Target, a eukaryotic L-fucose mutarotase: MTILKGIPKILPPELLFALAKMGHGDELVLGDANFPSESVGAHTPCNVIRCDALGAVDLLKAILQVLPLDTTCGPCALMEMMDMHKAAGWKTPIWDEYKAAVKEAEGRTIDFEEVERFAFYERAKKAYVVVATGEEAFYANIILKKGIIGSTGSD

Starting design, a 66-residue minibinder: HSVIEEVEELMAGASPERAAFYELLLVLLRRREARGLGSRRAQRRVLEAFGRLMDEWERRQRERRH

Predicted structure:
């Protein structure tokens, strides 16, 4: 901890620059290992930033140290599980880790939106950036919406 | 005065691109302070490290223009 300069080393410079360039209301996608990051990211201004050696939870925590989330609507979206996977008893424990990470960073509990798979892809194509991770957990994709700078601080 | 105040002053005089990075840095510094991690010395080191990243980004942009 003390040997870190306080900037999360996990954030590559290119990602940090993309986060700075996002405007209020722009979105960022964290894609798991199965997400079609290249085809979706080709639609975005920053294309794909590849973080294939990284898990999504650690990366999310690092992003949230510098990225304020939107406060006017739900700033976090997950991909709704398909009926066949619900019927097969699939579980998504990583969603609890995401909710904990967001609560820690934002200091409030945020309700996560669950977006149908096809609609999730269409929304992701409109994001500012797609970050491809090596996350192998089921249904680990998440979309974050950037808020107003200073919305998390006091005046 | 605090490192946060120094960054606010730097941001006011910065180009639009540099100002965007200072905004990101302010979020980081404020969240660190809220968590009790923000001694003046520690925040100074973060500012200096962030400045090196900003300089590297600017260097890369100049190279892309060629």
């Amino acid at each position: 901890m003390t040997i870190l300069k306080g900037i999360p080393k996990i954030l590559p410079p290119e990602l940090l620059f993309a986060l700075a360039k996002m405007g209020h209301g722009d979105e960022l996608v964290l894609g798991d290992a199965n997400f079609p990051s290249e085809s979706v990211g080709a639609h975005t201004p920053c294309n794909v930033i590849r973080c294939d050696a990284l898990g999504a939870v650690d990366l999310l925590k690092a992003i949230l140290q510098v990225l304020p989330l939107d406060t006017t609507c739900g700033p976090c979206a997950l991909m709704e599980m398909m009926d066949m996977h619900k019927a097969a008893g699939w579980k998504t424990p990583i969603w609890d880790e995401y909710k904990a990470a967001v609560k820690e960073a934002e200091g409030r509990t945020i309700d996560f939106e669950e977006v149908e798979r096809f609609a999730f892809y269409e929304r992701a194509k409109k994001a500012y950036v797609v970050v491809a991770t090596g996350e192998e957990a089921f249904y680990a994709n998440i979309i974050l919406k950037k808020g107003i700078i200073g919305s998390t601080g006091s005046d | 005065h605090s490192v946060i105040e120094e960054v606010e002053e730097l941001m006011a005089g910065a180009s639009p691109e540099r100002a965007a990075f200072y905004e990101l840095l302010l979020v980081l510094l404020r969240r660190r302070e809220a968590r009790g991690l923000g001694s003046r010395r520690a925040q100074r080191r973060v500012l200096e490290a962030f400045g090196r990243l900003m300089d590297e980004w600017e260097r890369r942009q100049r190279e892309r223009r060629h």

The binder laid its second and third helices against a largely hydrophobic target surface that included I7, L16, F17, A20, V66, P68 and I149, bordered by the charged K21 and E106. All structures and binding effects described here were computed, not measured.

## Trial 1

The first mutations were V27L and R32T. Binder V27 had packed against target V66, P68 and I149, while R32 grazed target G6. The modelled interaction became much weaker, and no reliable pose emerged. Leucine may have been too large for the space around position 27.

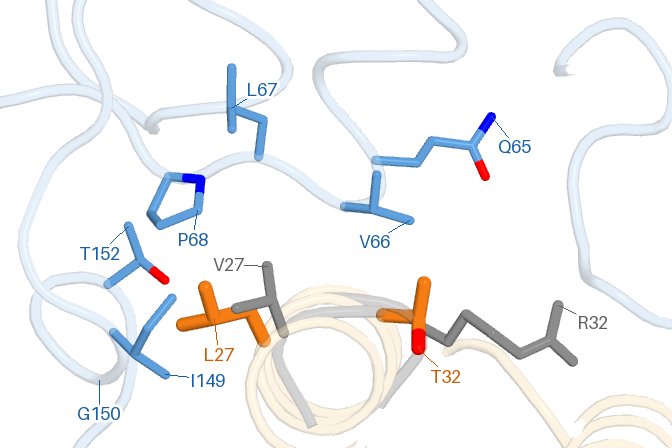
V27L and R32T overlaid on the earlier pose near target V66, P68 and I149, with old side chains gray, new ones orange and target residues blue. Dashes in these pictures mark polar contacts in a single prediction; the discussion ignores those that don't recur across predictions.

## Trial 2

F21M, L24D and R60F came together. Binder F21 had rested on target F17 and A20, L24 on target L16, L19, A20 and V66, and R60 had brushed target P13. Predicted binding fell sharply, leaving the binder's placement uncertain. The likeliest cause was aspartate at 24, since burying a charge among hydrophobic groups is costly.

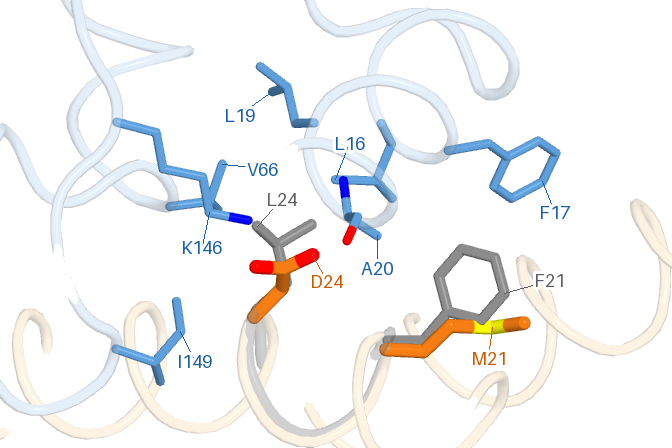
L24D and F21M overlaid on the earlier pose, beside target L16, F17, L19, A20 and V66.

## Trial 3

R35E reversed a binder charge lying just within reach of target Q65 and E104, and A49H enlarged a residue resting on target K5. The result was a far weaker modelled interaction, without a dependable pose. Repulsion between the new glutamate and target E104 may have contributed.

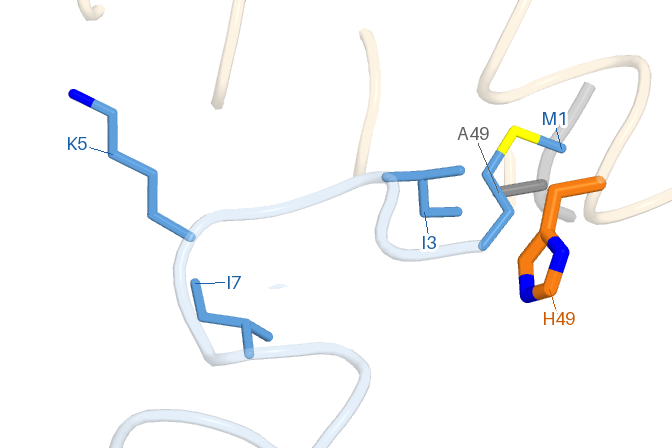
A49H near target I3, K5 and I7.

## Trial 4

R31Q was paired with R60E. Binder R31 had hydrogen-bonded to the backbone of target L64 and formed a salt bridge with target E106; R60 lay at the fringe, by target P13. The modelled interaction weakened greatly, and the binder could not be placed with confidence. Glutamine, shorter and neutral, could not have kept the salt bridge.

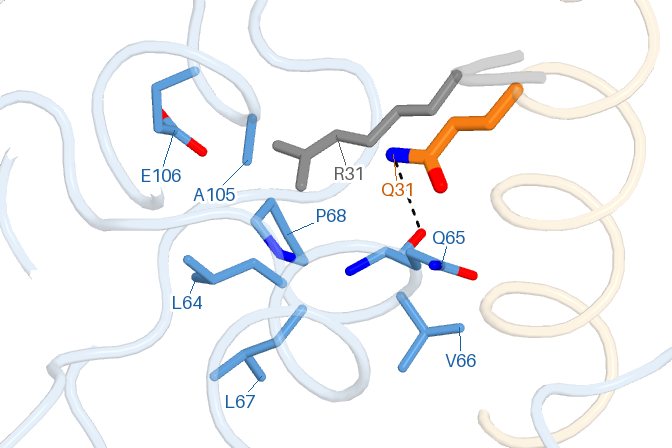
R31Q beside target L64, A105 and E106.

## Trial 5

E23V and L53Y replaced binder residues that packed on target I149 and I7, respectively. Predicted binding was much weaker, with no trustworthy pose. Tyrosine may have crowded the surface near target I7, although the valine could also have been responsible.

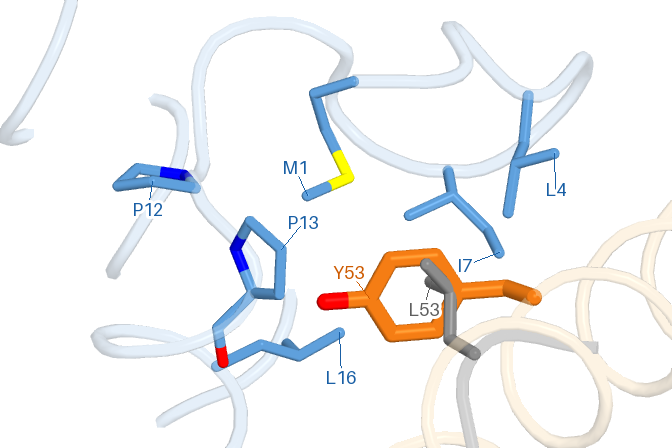
L53Y near target I7, P13 and L16.

## Trial 6

This trial combined A20L, A49W and W57Y. Binder A20 had skimmed target A20, A49 had met target K5, and W57 had lain on target F17. The modelled interaction grew stronger, and this became the best design so far.

Binder L20 reached target K21, W49 spread over target I7, P8 and K9, and Y57 touched target P13 as well as F17. Binder R32 gained a hydrogen bond to the backbone of target K5, while L28 shifted from target I7 to P8. The tryptophan plausibly covered surface that alanine had left open, but its share of the gain was not isolated.

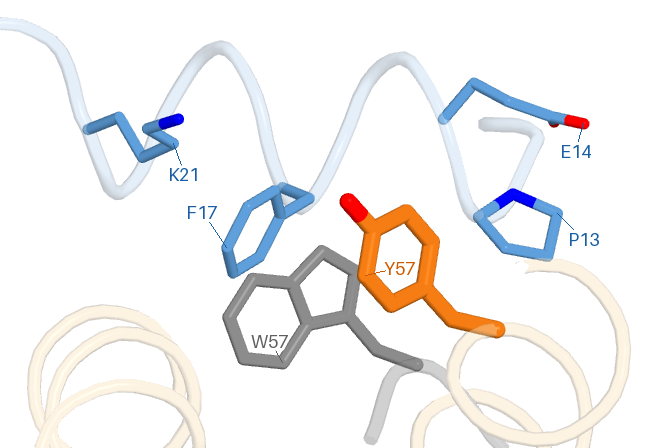
W57Y beside target P13, F17 and K21.

## Trial 7

V27W and R45M altered the binder valine set against target V66, P68 and I149 and an arginine lying along target I3 and L4. A steep drop in predicted binding followed, and the pose became unreliable. As in trial 1, a larger residue at 27 may not have fitted.

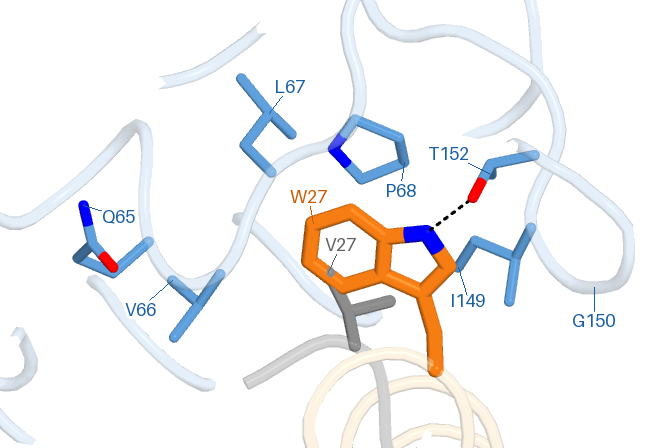
V27W beside target V66, P68 and I149.

## Trial 8

The mutations were F21Y, E23Y and E56K. Binder F21 had packed on target L16 and F17, whereas E23 and E56 made glancing contact with target I149 and P13, respectively. The modelled interaction was far weaker, and no convincing pose was found. A hydroxyl at 21 may have suited its hydrophobic surroundings poorly.

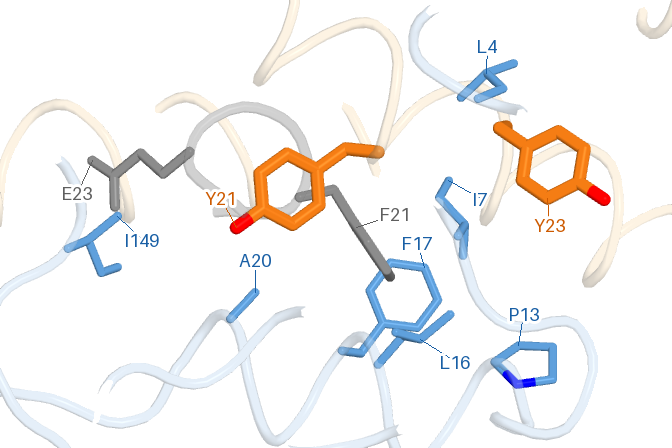
F21Y and E23Y near target L16, F17, A20 and I149.

## Trial 9

F21W enlarged the binder ring on target L16 and F17, and L28Q made a residue on target P8, Q65 and V66 polar. Predicted binding weakened severely, with no settled pose. Either crowding at 21 or lost hydrophobic packing at 28 could have explained this.

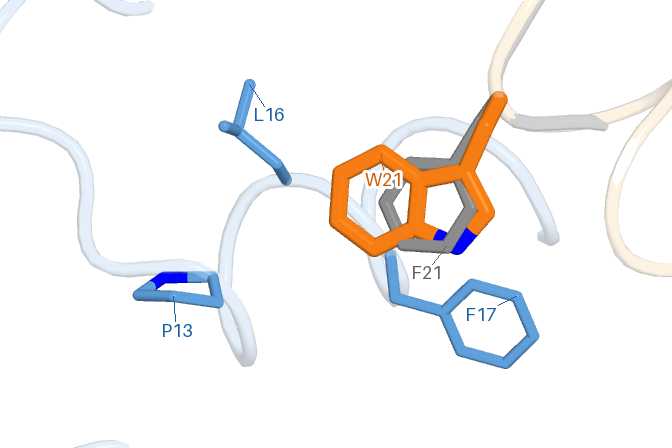
F21W overlaid on the earlier pose, beside target P13, L16 and F17.

## Trial 10

L20V shortened the binder residue touching target K21, and V27I added a carbon against target V66, P68 and I149. These conservative mutations left the modelled interaction much weaker and the pose uncertain. Even isoleucine may have exceeded the room at 27.

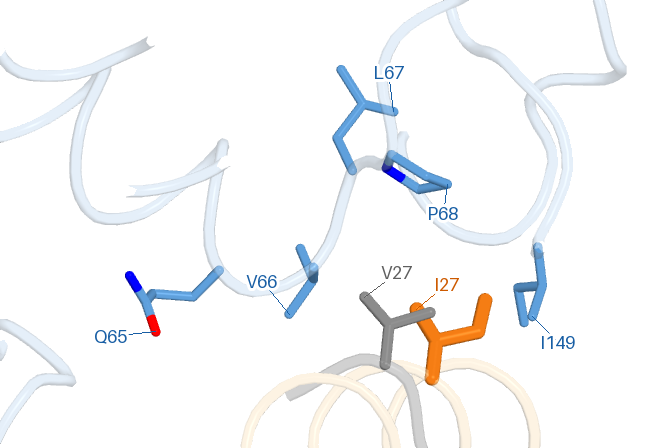
V27I beside target V66, P68 and I149.

## Trial 11

R35K and V46I changed a binder arginine grazing target E104 and a valine packed on target I7. The modelled interaction weakened. Binder K35 nevertheless formed a salt bridge and a hydrogen bond with target E104, and I46 stayed on target I7, so the contacts did not explain the loss.

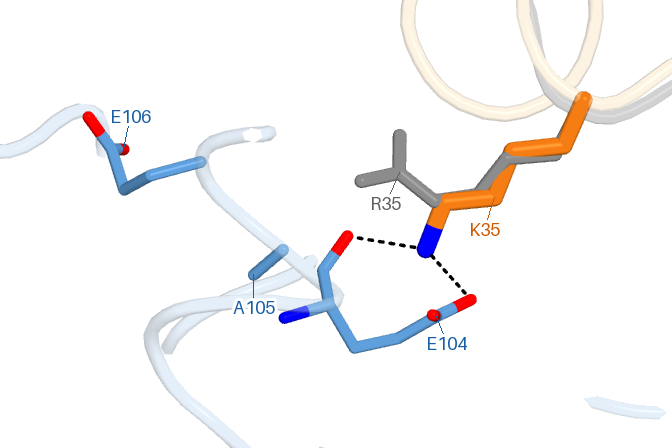
R35K near target E104, A105 and E106.

## Trial 12

L20A restored alanine where the binder had touched target K21, and V27T introduced a hydroxyl beside target V66, P68 and I149. Predicted binding strengthened, making this the best design so far.

Binder A20 only skimmed the target. T27 kept target V66 and P68, while binder L26 took up I149. Binder L28 gained a backbone-to-backbone hydrogen bond with target Q65, and R31 bonded to the backbone of target A105. Threonine is about the size of valine, and together with the smaller residue at 20 it may have let the helix settle closer.

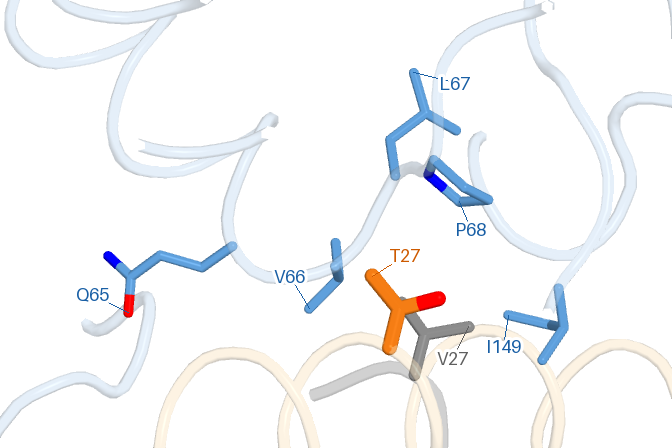
V27T beside target Q65, V66 and P68.

## Trial 13

R30N, Y57F and R60K were tried next. Binder R30 had brushed target I149 and G150, Y57 had packed on target F17 and K21, and R60 on target F17. The modelled interaction became far weaker. Neither N30 nor K60 held a steady contact, and F57 kept only target F17. Reduced coverage around target F17 and K21 was a plausible cause.

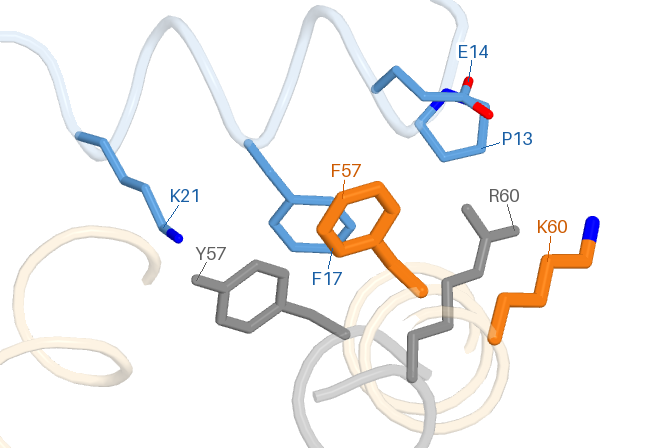
Y57F and R60K near target P13, F17 and K21.

## Trial 14

R30Y replaced the binder arginine skirting target I149 and G150. R32E replaced another, which hydrogen-bonded to the backbone of target K5 and packed on G6. Predicted binding declined. Y30 met target G150 and E32 met target I3, but the hydrogen bond disappeared and binder L28 left target P8 and V66. The new peripheral contacts apparently did not repay these losses.

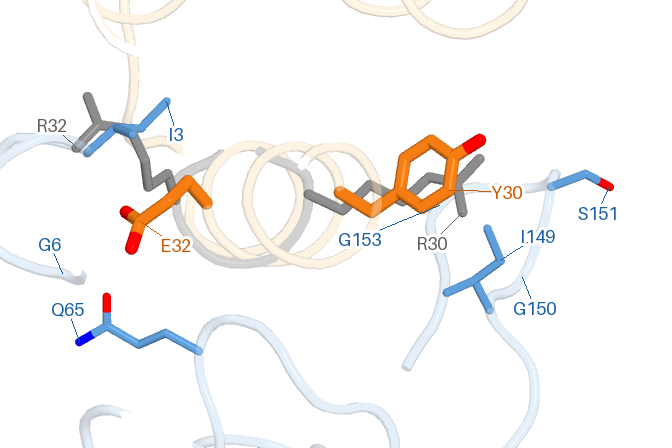
R32E and R30Y near target I3, G6, I149 and G150.

## Trial 15

This trial made E23I, L37T and W49V. Binder E23 had hydrogen-bonded to target H24 and packed on I149, L37 had grazed target K5 and G6, and W49 had covered target P8. The modelled interaction weakened greatly. I23 retained target I149 but could not hydrogen-bond, T37 made no lasting contact, and V49 met target L4 and I7 instead of P8. Losing the large ring and the polar contact may both have mattered.

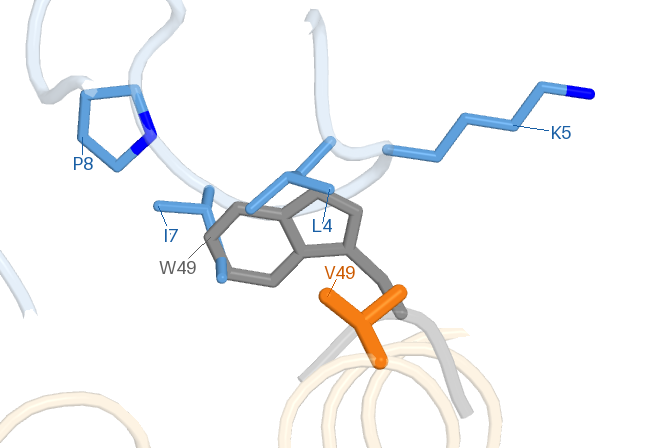
W49V near target L4, I7 and P8.

## Trial 16

R45W and V46W changed neighbors on the binder's third helix. R45 had packed on target T2 and L4 and hydrogen-bonded to the T2 backbone; V46 had touched target L4 and I7. The modelled interaction became stronger, giving a new best design so far.

Binder W45 lay on target L4, W46 covered target L4, I7 and P8, and W49 reached target L16. Broader hydrophobic packing probably outweighed the hydrogen bonds lost from binder positions 32 and 45.

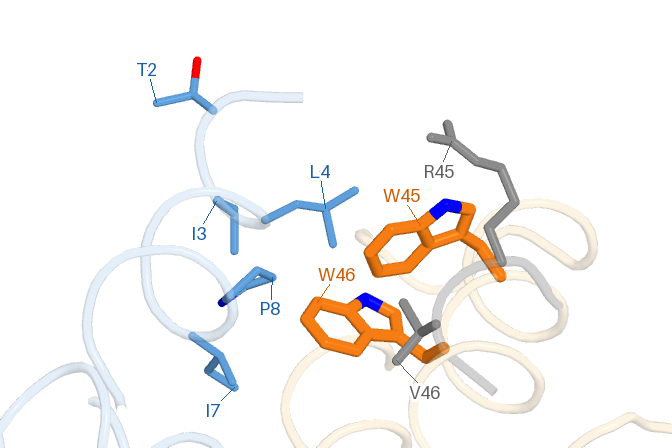
R45W and V46W beside target L4, I7 and P8.

## The final design

The best design overall came from trial 16: HSVIEEVEELMAGASPERAAFYELLLTLLRRREARGLGSRRAQRWWLEWFGRLMDEYERRQRERRH

It carried V27T, R45W, V46W, A49W and W57Y. Its predicted interface was confident, and its modelled interaction was far stronger than that of the starting design.

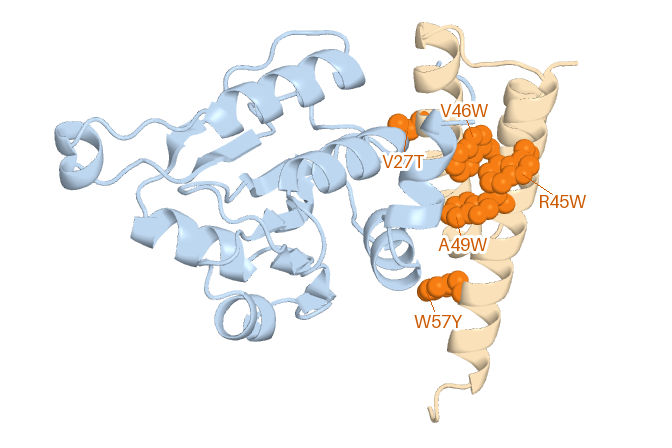
The final complex, with the target pale blue, the binder pale orange and side chains that differ from the start shown as orange spheres.

Because mutations always came in groups, preferences at single positions remained inferences. On the binder's third helix, the predictions favored large aromatic residues: tryptophans at 45, 46 and 49 over the target patch of L4, I7, P8 and L16, and tyrosine at 57, with L53 and R60, around target F17.

On the second helix they favored a close fit: alanine at 20, phenylalanine at 21, glutamate at 23, leucines at 24 and 28, and compact threonine at 27 against target V66 and P68. Arginine at 31 supplied a polar anchor to target E106 and the nearby backbone. The predictions argued against anything larger than valine at 27, charged or polar replacements at 24 and 28, shrinking the tryptophan at 49, and giving up the arginines at 31 and 60.